# Side-chain changes in a minibinder against azurin

The target is bacterial azurin.

Target sequence: MNIIILFLSAFLSFSTATNPGTNVATEITVEANDRMQFDTKEISVKAGEKITLTLKHVGKLPKQAMGHNWVLLKEGVVVKDFAMEAMKAKDNDYLPKDSKDVIVATELLGGGETDTITFEAPAKGTYTFICTFPGHYGIMQGTFVVS

Starting binder sequence: DFKDFVDDVFKRFKEYAKEKLGENSEGLVKILEKLKEEVKKSGSMEVWAKGLMKASDLILKALENQ

Predicted starting complex, target first:
Amino acid sequence: MNIIILFLSAFLSFSTATNPGTNVATEITVEANDRMQFDTKEISVKAGEKITLTLKHVGKLPKQAMGHNWVLLKEGVVVKDFAMEAMKAKDNDYLPKDSKDVIVATELLGGGETDTITFEAPAKGTYTFICTFPGHYGIMQGTFVVS
Amino acid sequence: DFKDFVDDVFKRFKEYAKEKLGENSEGLVKILEKLKEEVKKSGSMEVWAKGLMKASDLILKALENQ
Repeated sequence: MNIIILFLSAFLSFSTATNPGTNVATEITVEANDRMQFDTKEISVKAGEKITLTLKHVGKLPKQAMGHNWVLLKEGVVVKDFAMEAMKAKDNDYLPKDSKDVIVATELLGGGETDTITFEAPAKGTYTFICTFPGHYGIMQGTFVVS
Repeated sequence: DFKDFVDDVFKRFKEYAKEKLGENSEGLVKILEKLKEEVKKSGSMEVWAKGLMKASDLILKALENQ
């Protein structure tokens, strides 16, 4: 007479608590030079991050000849159209005053200058960053990816 | 306007060349003036960007040889 003892082990799957949504501080340095180049064409961040971005003009040339800023545009902005409008904003260092197309921007820098900005990552998506000094945007642009 | 821009930027390039090279800047200043006129005649943002890179390269090379 075989007695079969069935041990029914119930495996309770515990969902471990996920990490609470926290803002992660991210420090980014972007260099711009006298050859009209940013040192990167892509920046990747996570949604919810607090970003501290420093632009360094590592060249020697003055702001009025080889000025650089870093300007983050809203998703879907037509870059060429924005850059043409920015060219008209000479009296505001080539940043259109009160533009609704700009998320954030640094100051316009000459050689040896730096500027630091702090902002929250925008919504998940792909954004464009440019330099707005006249003629620079075609070479000085890249993507800002929020995932 | 585009042409006023080109004038303003190349004026600053020439001033910078004179500041850094003094009397040794004469040949470079003549080249910069010719480049400015070519860019102005083009009316093209692409030619403008290439002109900026050329002007920068000429000045930086002259500084390296100083």

All structures and binding effects described here are computed predictions, not measurements.

## 1. D8L + L60Q

Introduced into the starting binder, D8L + L60Q produces a large loss in predicted binding. On binder helix 1, D8 forms a salt bridge with target K90, whereas leucine finds no lasting partner. On helix 3, L60 rests against target D34, which glutamine only grazes. Either loss could contribute, and the starting design remains the baseline.

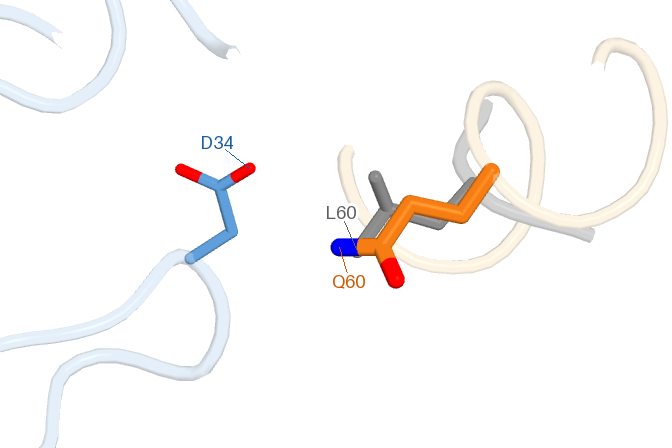
L60Q beside target D34, with the old side chain in gray, the new one in orange and target residues in blue. Dashes in these pictures mark polar contacts in a single prediction; the discussion ignores those that don't recur across predictions.

## 2. R12A + M53I

Bearing R12A + M53I, the binder is predicted to bind azurin more strongly. Alanine at position 12 of helix 1 keeps the arginine's contacts with target Q64 and A65 but gives up P62. On helix 3, I53 retains target M36 and adds R35, while binder L60 gains target K60. Less flexible side chains may cost less to order on binding, although neither change can be credited alone. Both enter the baseline.

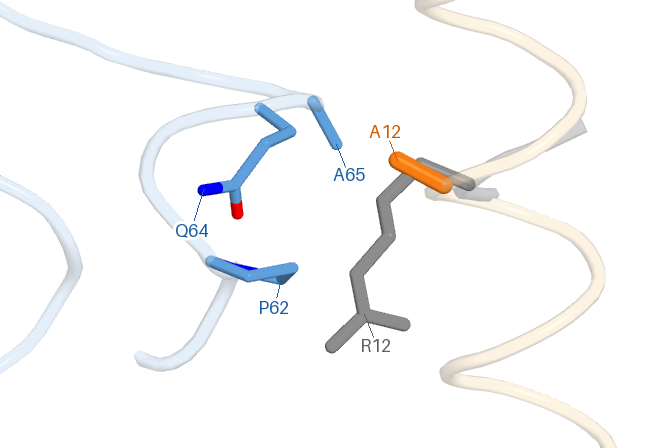
R12A with target P62, Q64 and A65.

## 3. Y16Q + L52Y

Y16Q + L52Y is flagged for a large loss in predicted affinity. On helix 1, Y16 hydrogen-bonds to the backbone of target K60 and lies against L61 and P62; glutamine keeps only P62. On helix 3, Y52 replaces the leucine's glancing contacts with closer packing and hydrogen bonds to target H136 and the A65 backbone, while binder W48 loses its bond to the target P134 backbone. The new contacts apparently fail to offset the losses, and the variant is discarded.

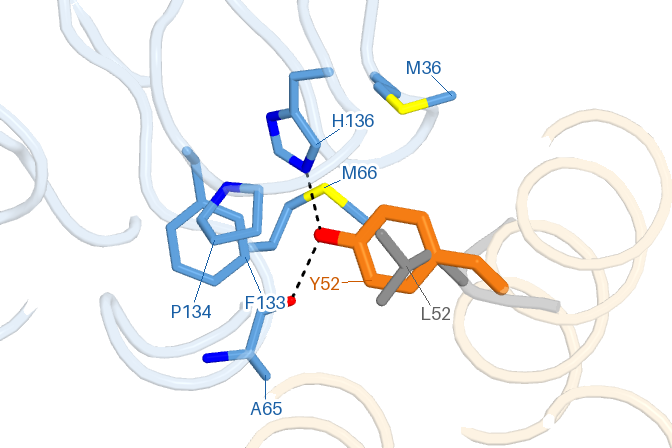
L52Y among target M36, A65, M66, F133, P134 and H136.

## 4. Y16N + L60I

Once Y16N + L60I is introduced, the modelled binding becomes much weaker. Asparagine, like glutamine, reaches only target P62. I60 keeps target K60 but loses D34, and the binder shifts on the surface. Two unfavorable variants now lack Y16, which suggests that the reach of its ring matters, though neither isolates it. The baseline stands.

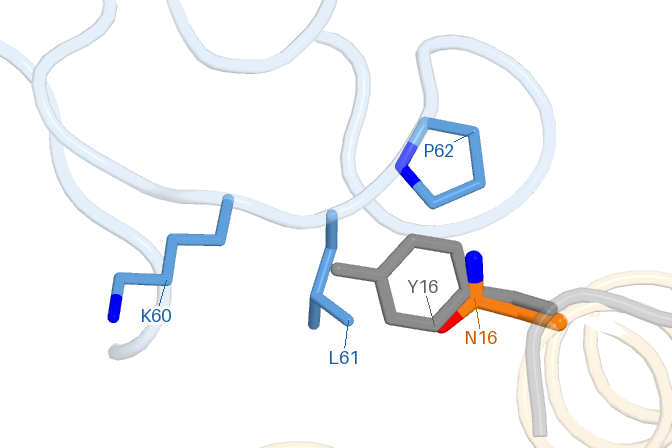
Y16N with target K60, L61 and P62.

## 5. I53Q

After I53Q, the binder is expected to bind about as before. Glutamine still meets target M36 and exchanges packing against R35 for a hydrogen bond to its backbone. The bond may simply repay the cost of removing water from the amide. The baseline keeps isoleucine.

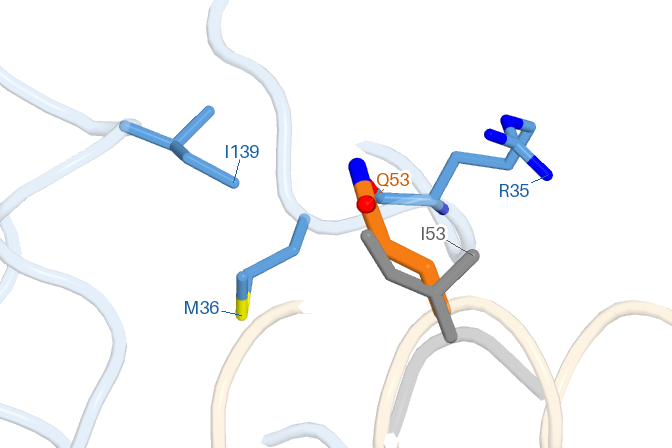
I53Q with target R35, M36 and I139.

## 6. D8W + F13W + L60K

In the baseline, D8W + F13W + L60K produces a steep fall in computed binding. W8 trades the salt bridge for packing against target K90 and Q64 and a backbone hydrogen bond with Q64. Also on helix 1, W13 keeps the contact with target A65 and bonds to its backbone. Lysine at binder position 60 loses the leucine's contacts, binder F5 leaves target M87, and binder Y16 loses its hydrogen bond. The bulky rings may unseat helix 1, but their effect cannot be separated from the lysine's. None is retained.

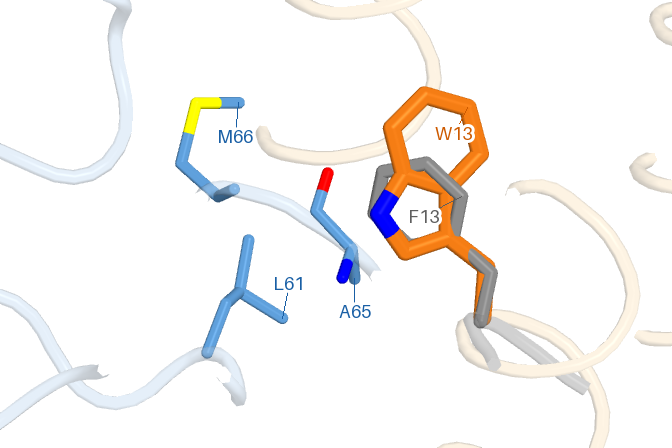
F13W with target L61, A65 and M66.

## 7. D1Q + L52S + S56A

With D1Q + L52S + S56A, the binder holds the target more strongly in the model. Position 1 makes no stable contact before or after, and S52, like leucine, only brushes the target. On helix 3, A56 gives up the serine's hydrogen bond to the backbone of target D34 and sits lightly near D34, L61 and M66.

Elsewhere, binder M45 and A49 gain target G135 and M36, respectively, while binder W48 and I53 lose packing against target P134 and R35. Smaller side chains may let helix 3 settle differently, although the individual contributions are unresolved. All three changes pass into the baseline.

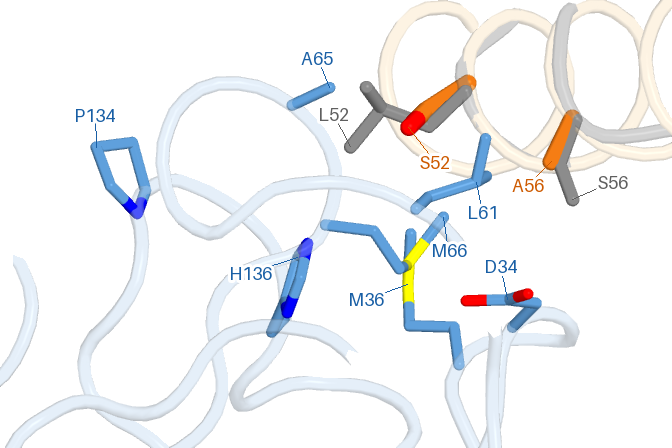
L52S + S56A with target D34, M36, L61, A65, M66, P134 and H136.

## 8. K18R + I31K

K18R + I31K registers as roughly neutral for predicted affinity. Neither position 18 on helix 1 nor position 31 on helix 2 engages azurin steadily with either side chain, which plausibly explains the result. Binder M45 loses target G135 at no evident cost, and the baseline is unchanged.

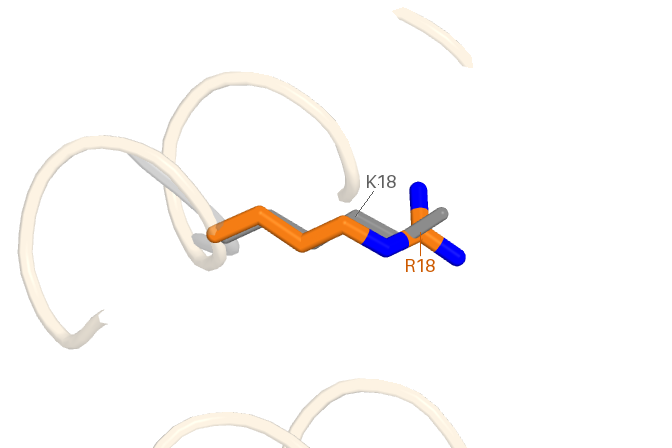
K18R, with no target residue close enough to be drawn.

## 9. W48R + A56F

Once W48R + A56F is introduced, the design is predicted to become a far weaker binder. On helix 3, W48 hydrogen-bonds to the backbone of target P134 and lies against G135; arginine keeps neither contact. F56 presses against target D34, L61 and M66, but binder V9 loses target A65, binder L60 loses target D34, and the hydrogen bond from binder Y16 disappears. A charge beside a largely nonpolar loop and crowding at position 56 are both plausible causes. The variant is set aside.

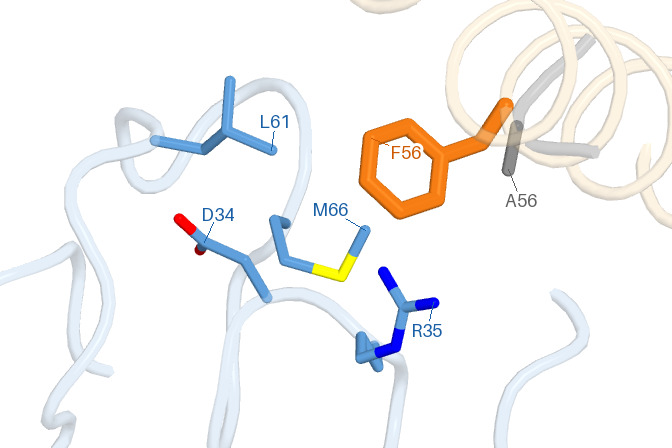
A56F with target D34, R35, L61 and M66, the old binder laid onto the new pose.

## 10. V9A + A12P + I53V

After V9A + A12P + I53V, computed binding stays much as it was. On helix 1, A9 loses the valine's contacts with target A65 and F133, while P12 still meets target Q64 and A65. V53 keeps target M36 and adds R35. Binder M45 moves from target G135 to P134, and binder D8 loses its salt bridge. The contacts do not explain why these losses, or a proline within a helix, are tolerated. The changes are not carried forward.

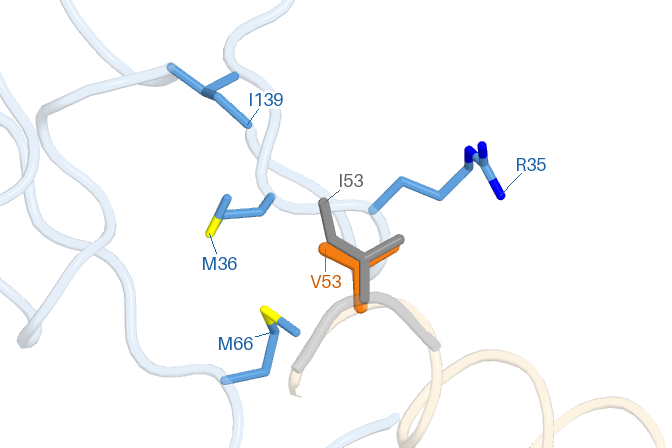
I53V with target R35, M36, M66 and I139.

## 11. F13I + A49K

Introduced into the baseline, F13I + A49K produces a loss in predicted binding. I13 still touches target A65, and K49 on helix 3 keeps target M36 while adding I139, so the contacts offer no clear explanation. Removing the aromatic ring or placing a charge among nonpolar side chains might be responsible. The baseline holds.

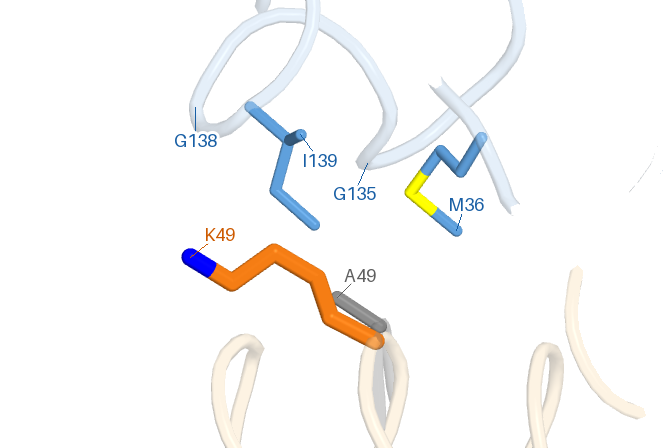
A49K with target M36, G135, G138 and I139.

## 12. A56F

Bearing A56F alone, the binder is expected to bind much less strongly. The ring lies against target D34, R35 and L61, where alanine made at most light contact. Binder Y16 again loses its bond to target K60, binder L60 again leaves target D34, and binder F5 exchanges target M87 for F133. The ring probably acts as a wedge, gaining local contact at the expense of the wider interface. Alanine stays.

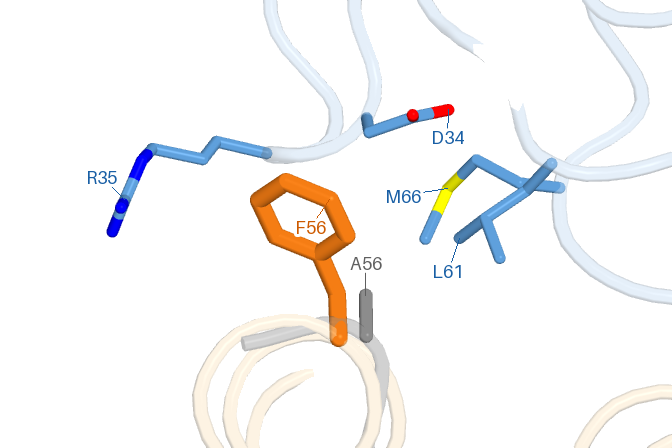
A56F with target D34, R35, L61 and M66.

## 13. A49M + A56L + L60H

A49M + A56L + L60H is flagged for a severe drop in predicted affinity. In the baseline, A49 meets target M36, A56 grazes the surface, and L60 meets target D34 and K60. The variant cannot be placed reliably on azurin, so its contacts are unknown. Crowding at position 56 would agree with the A56F result, but the other changes may also contribute. None is adopted.

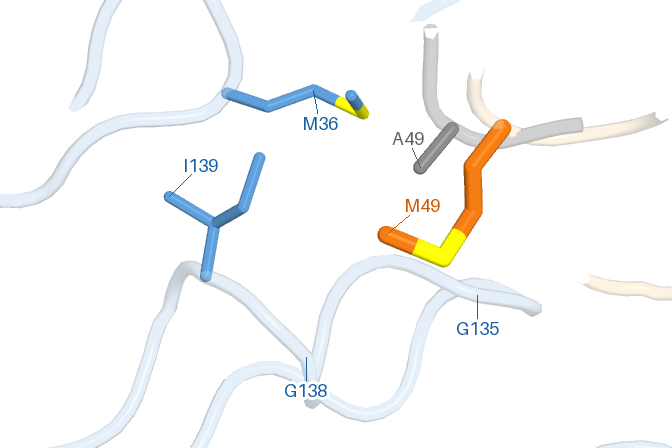
A49M with target M36, G135, G138 and I139.

## 14. Q1V

Once Q1V is introduced, modelled binding becomes neither appreciably tighter nor weaker. Neither side chain holds a steady target contact in this comparison, as might be expected at a mobile chain end. The baseline retains glutamine.

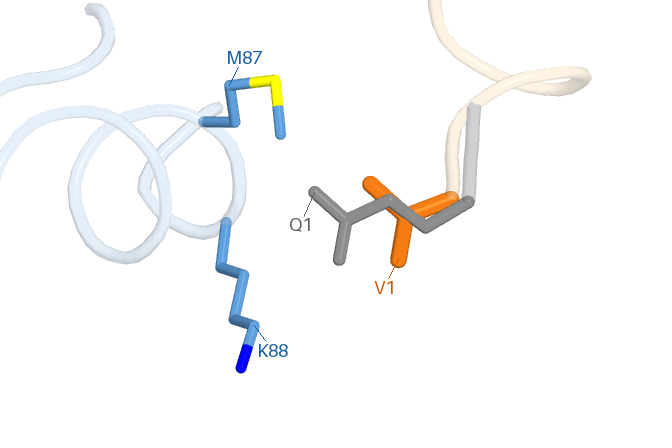
Q1V with target M87 and K88.

## 15. F13Y

After F13Y, the binder is predicted to bind much as before. Both rings rest against target A65, and the added hydroxyl finds no hydrogen-bond partner on azurin. Binder L60 gains target L61 without evident benefit, and phenylalanine stays.

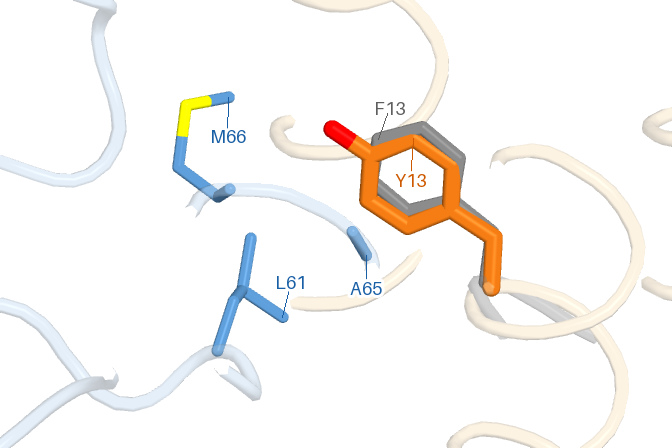
F13Y with target L61, A65 and M66.

## 16. F5R

Introduced into the baseline, F5R produces a gain in predicted binding. On helix 1, phenylalanine contacts target M87 and P134; arginine keeps M87 and extends to target K90 and Y94. Binder D8 adds packing against target K90, and binder M45 gains target M84 and Y137. This broader packing appears to outweigh both the like charge near K90 and the loss of the hydrogen bond from binder W48. The change is kept.

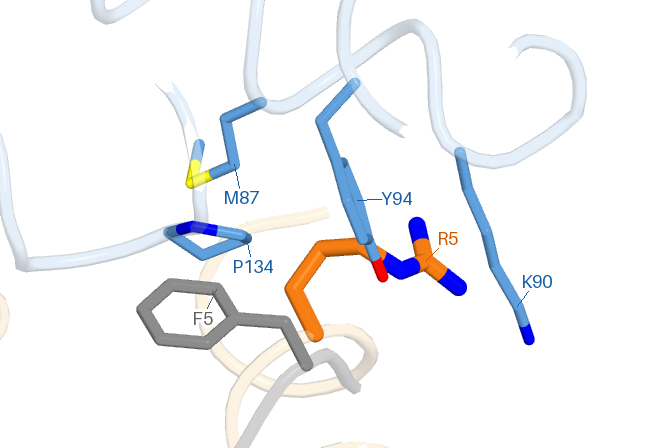
F5R with target M87, K90, Y94 and P134.

## The resulting design and the preferences of azurin

The best design overall is variant 16, which carries D1Q + F5R + R12A + L52S + M53I + S56A. It is predicted to bind far better than the starting design, through a confidently modelled interface.

Final binder sequence: QFKDRVDDVFKAFKEYAKEKLGENSEGLVKILEKLKEEVKKSGSMEVWAKGSIKAADLILKALENQ

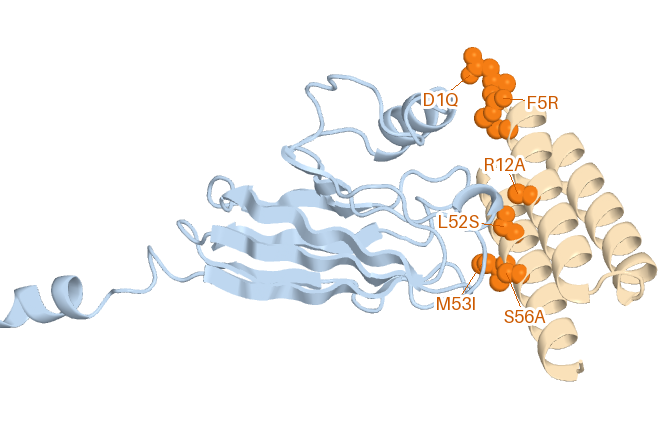
The final complex, with azurin in pale blue, the binder in pale orange and side chains that differ from the start as orange spheres.

The predictions favor a largely nonpolar interface carried by binder helices 1 and 3. On helix 1, arginine at position 5 reaches target M87, K90 and Y94, and an acidic residue at position 8 pairs with K90, although one variant tolerates losing that bridge. Binder V9, a compact residue at 12 and phenylalanine or tyrosine at 13 surround target A65. Tyrosine at 16 covers target L61 and P62, even though its hydrogen bond is absent from the final model.

On helix 3, M45 and W48 cover the target patch formed by M84, M87, P134, G135 and Y137. Binder A49 and I53 meet target M36, with glutamine also tolerated at 53, and binder L60 meets target D34 and K60. Small residues at binder positions 52 and 56 are favored as part of a joint change, whereas positions 1, 18 and 31 appear indifferent to the substitutions tried.

The clearest feature to avoid is bulk at position 56. Combined changes also argue, less directly, against short amides at 16, positive charges at 48 or 49, tryptophans at 8 and 13, and replacement of L60. In these models, a new contact is no assurance of a gain, particularly when contacts elsewhere are lost with it.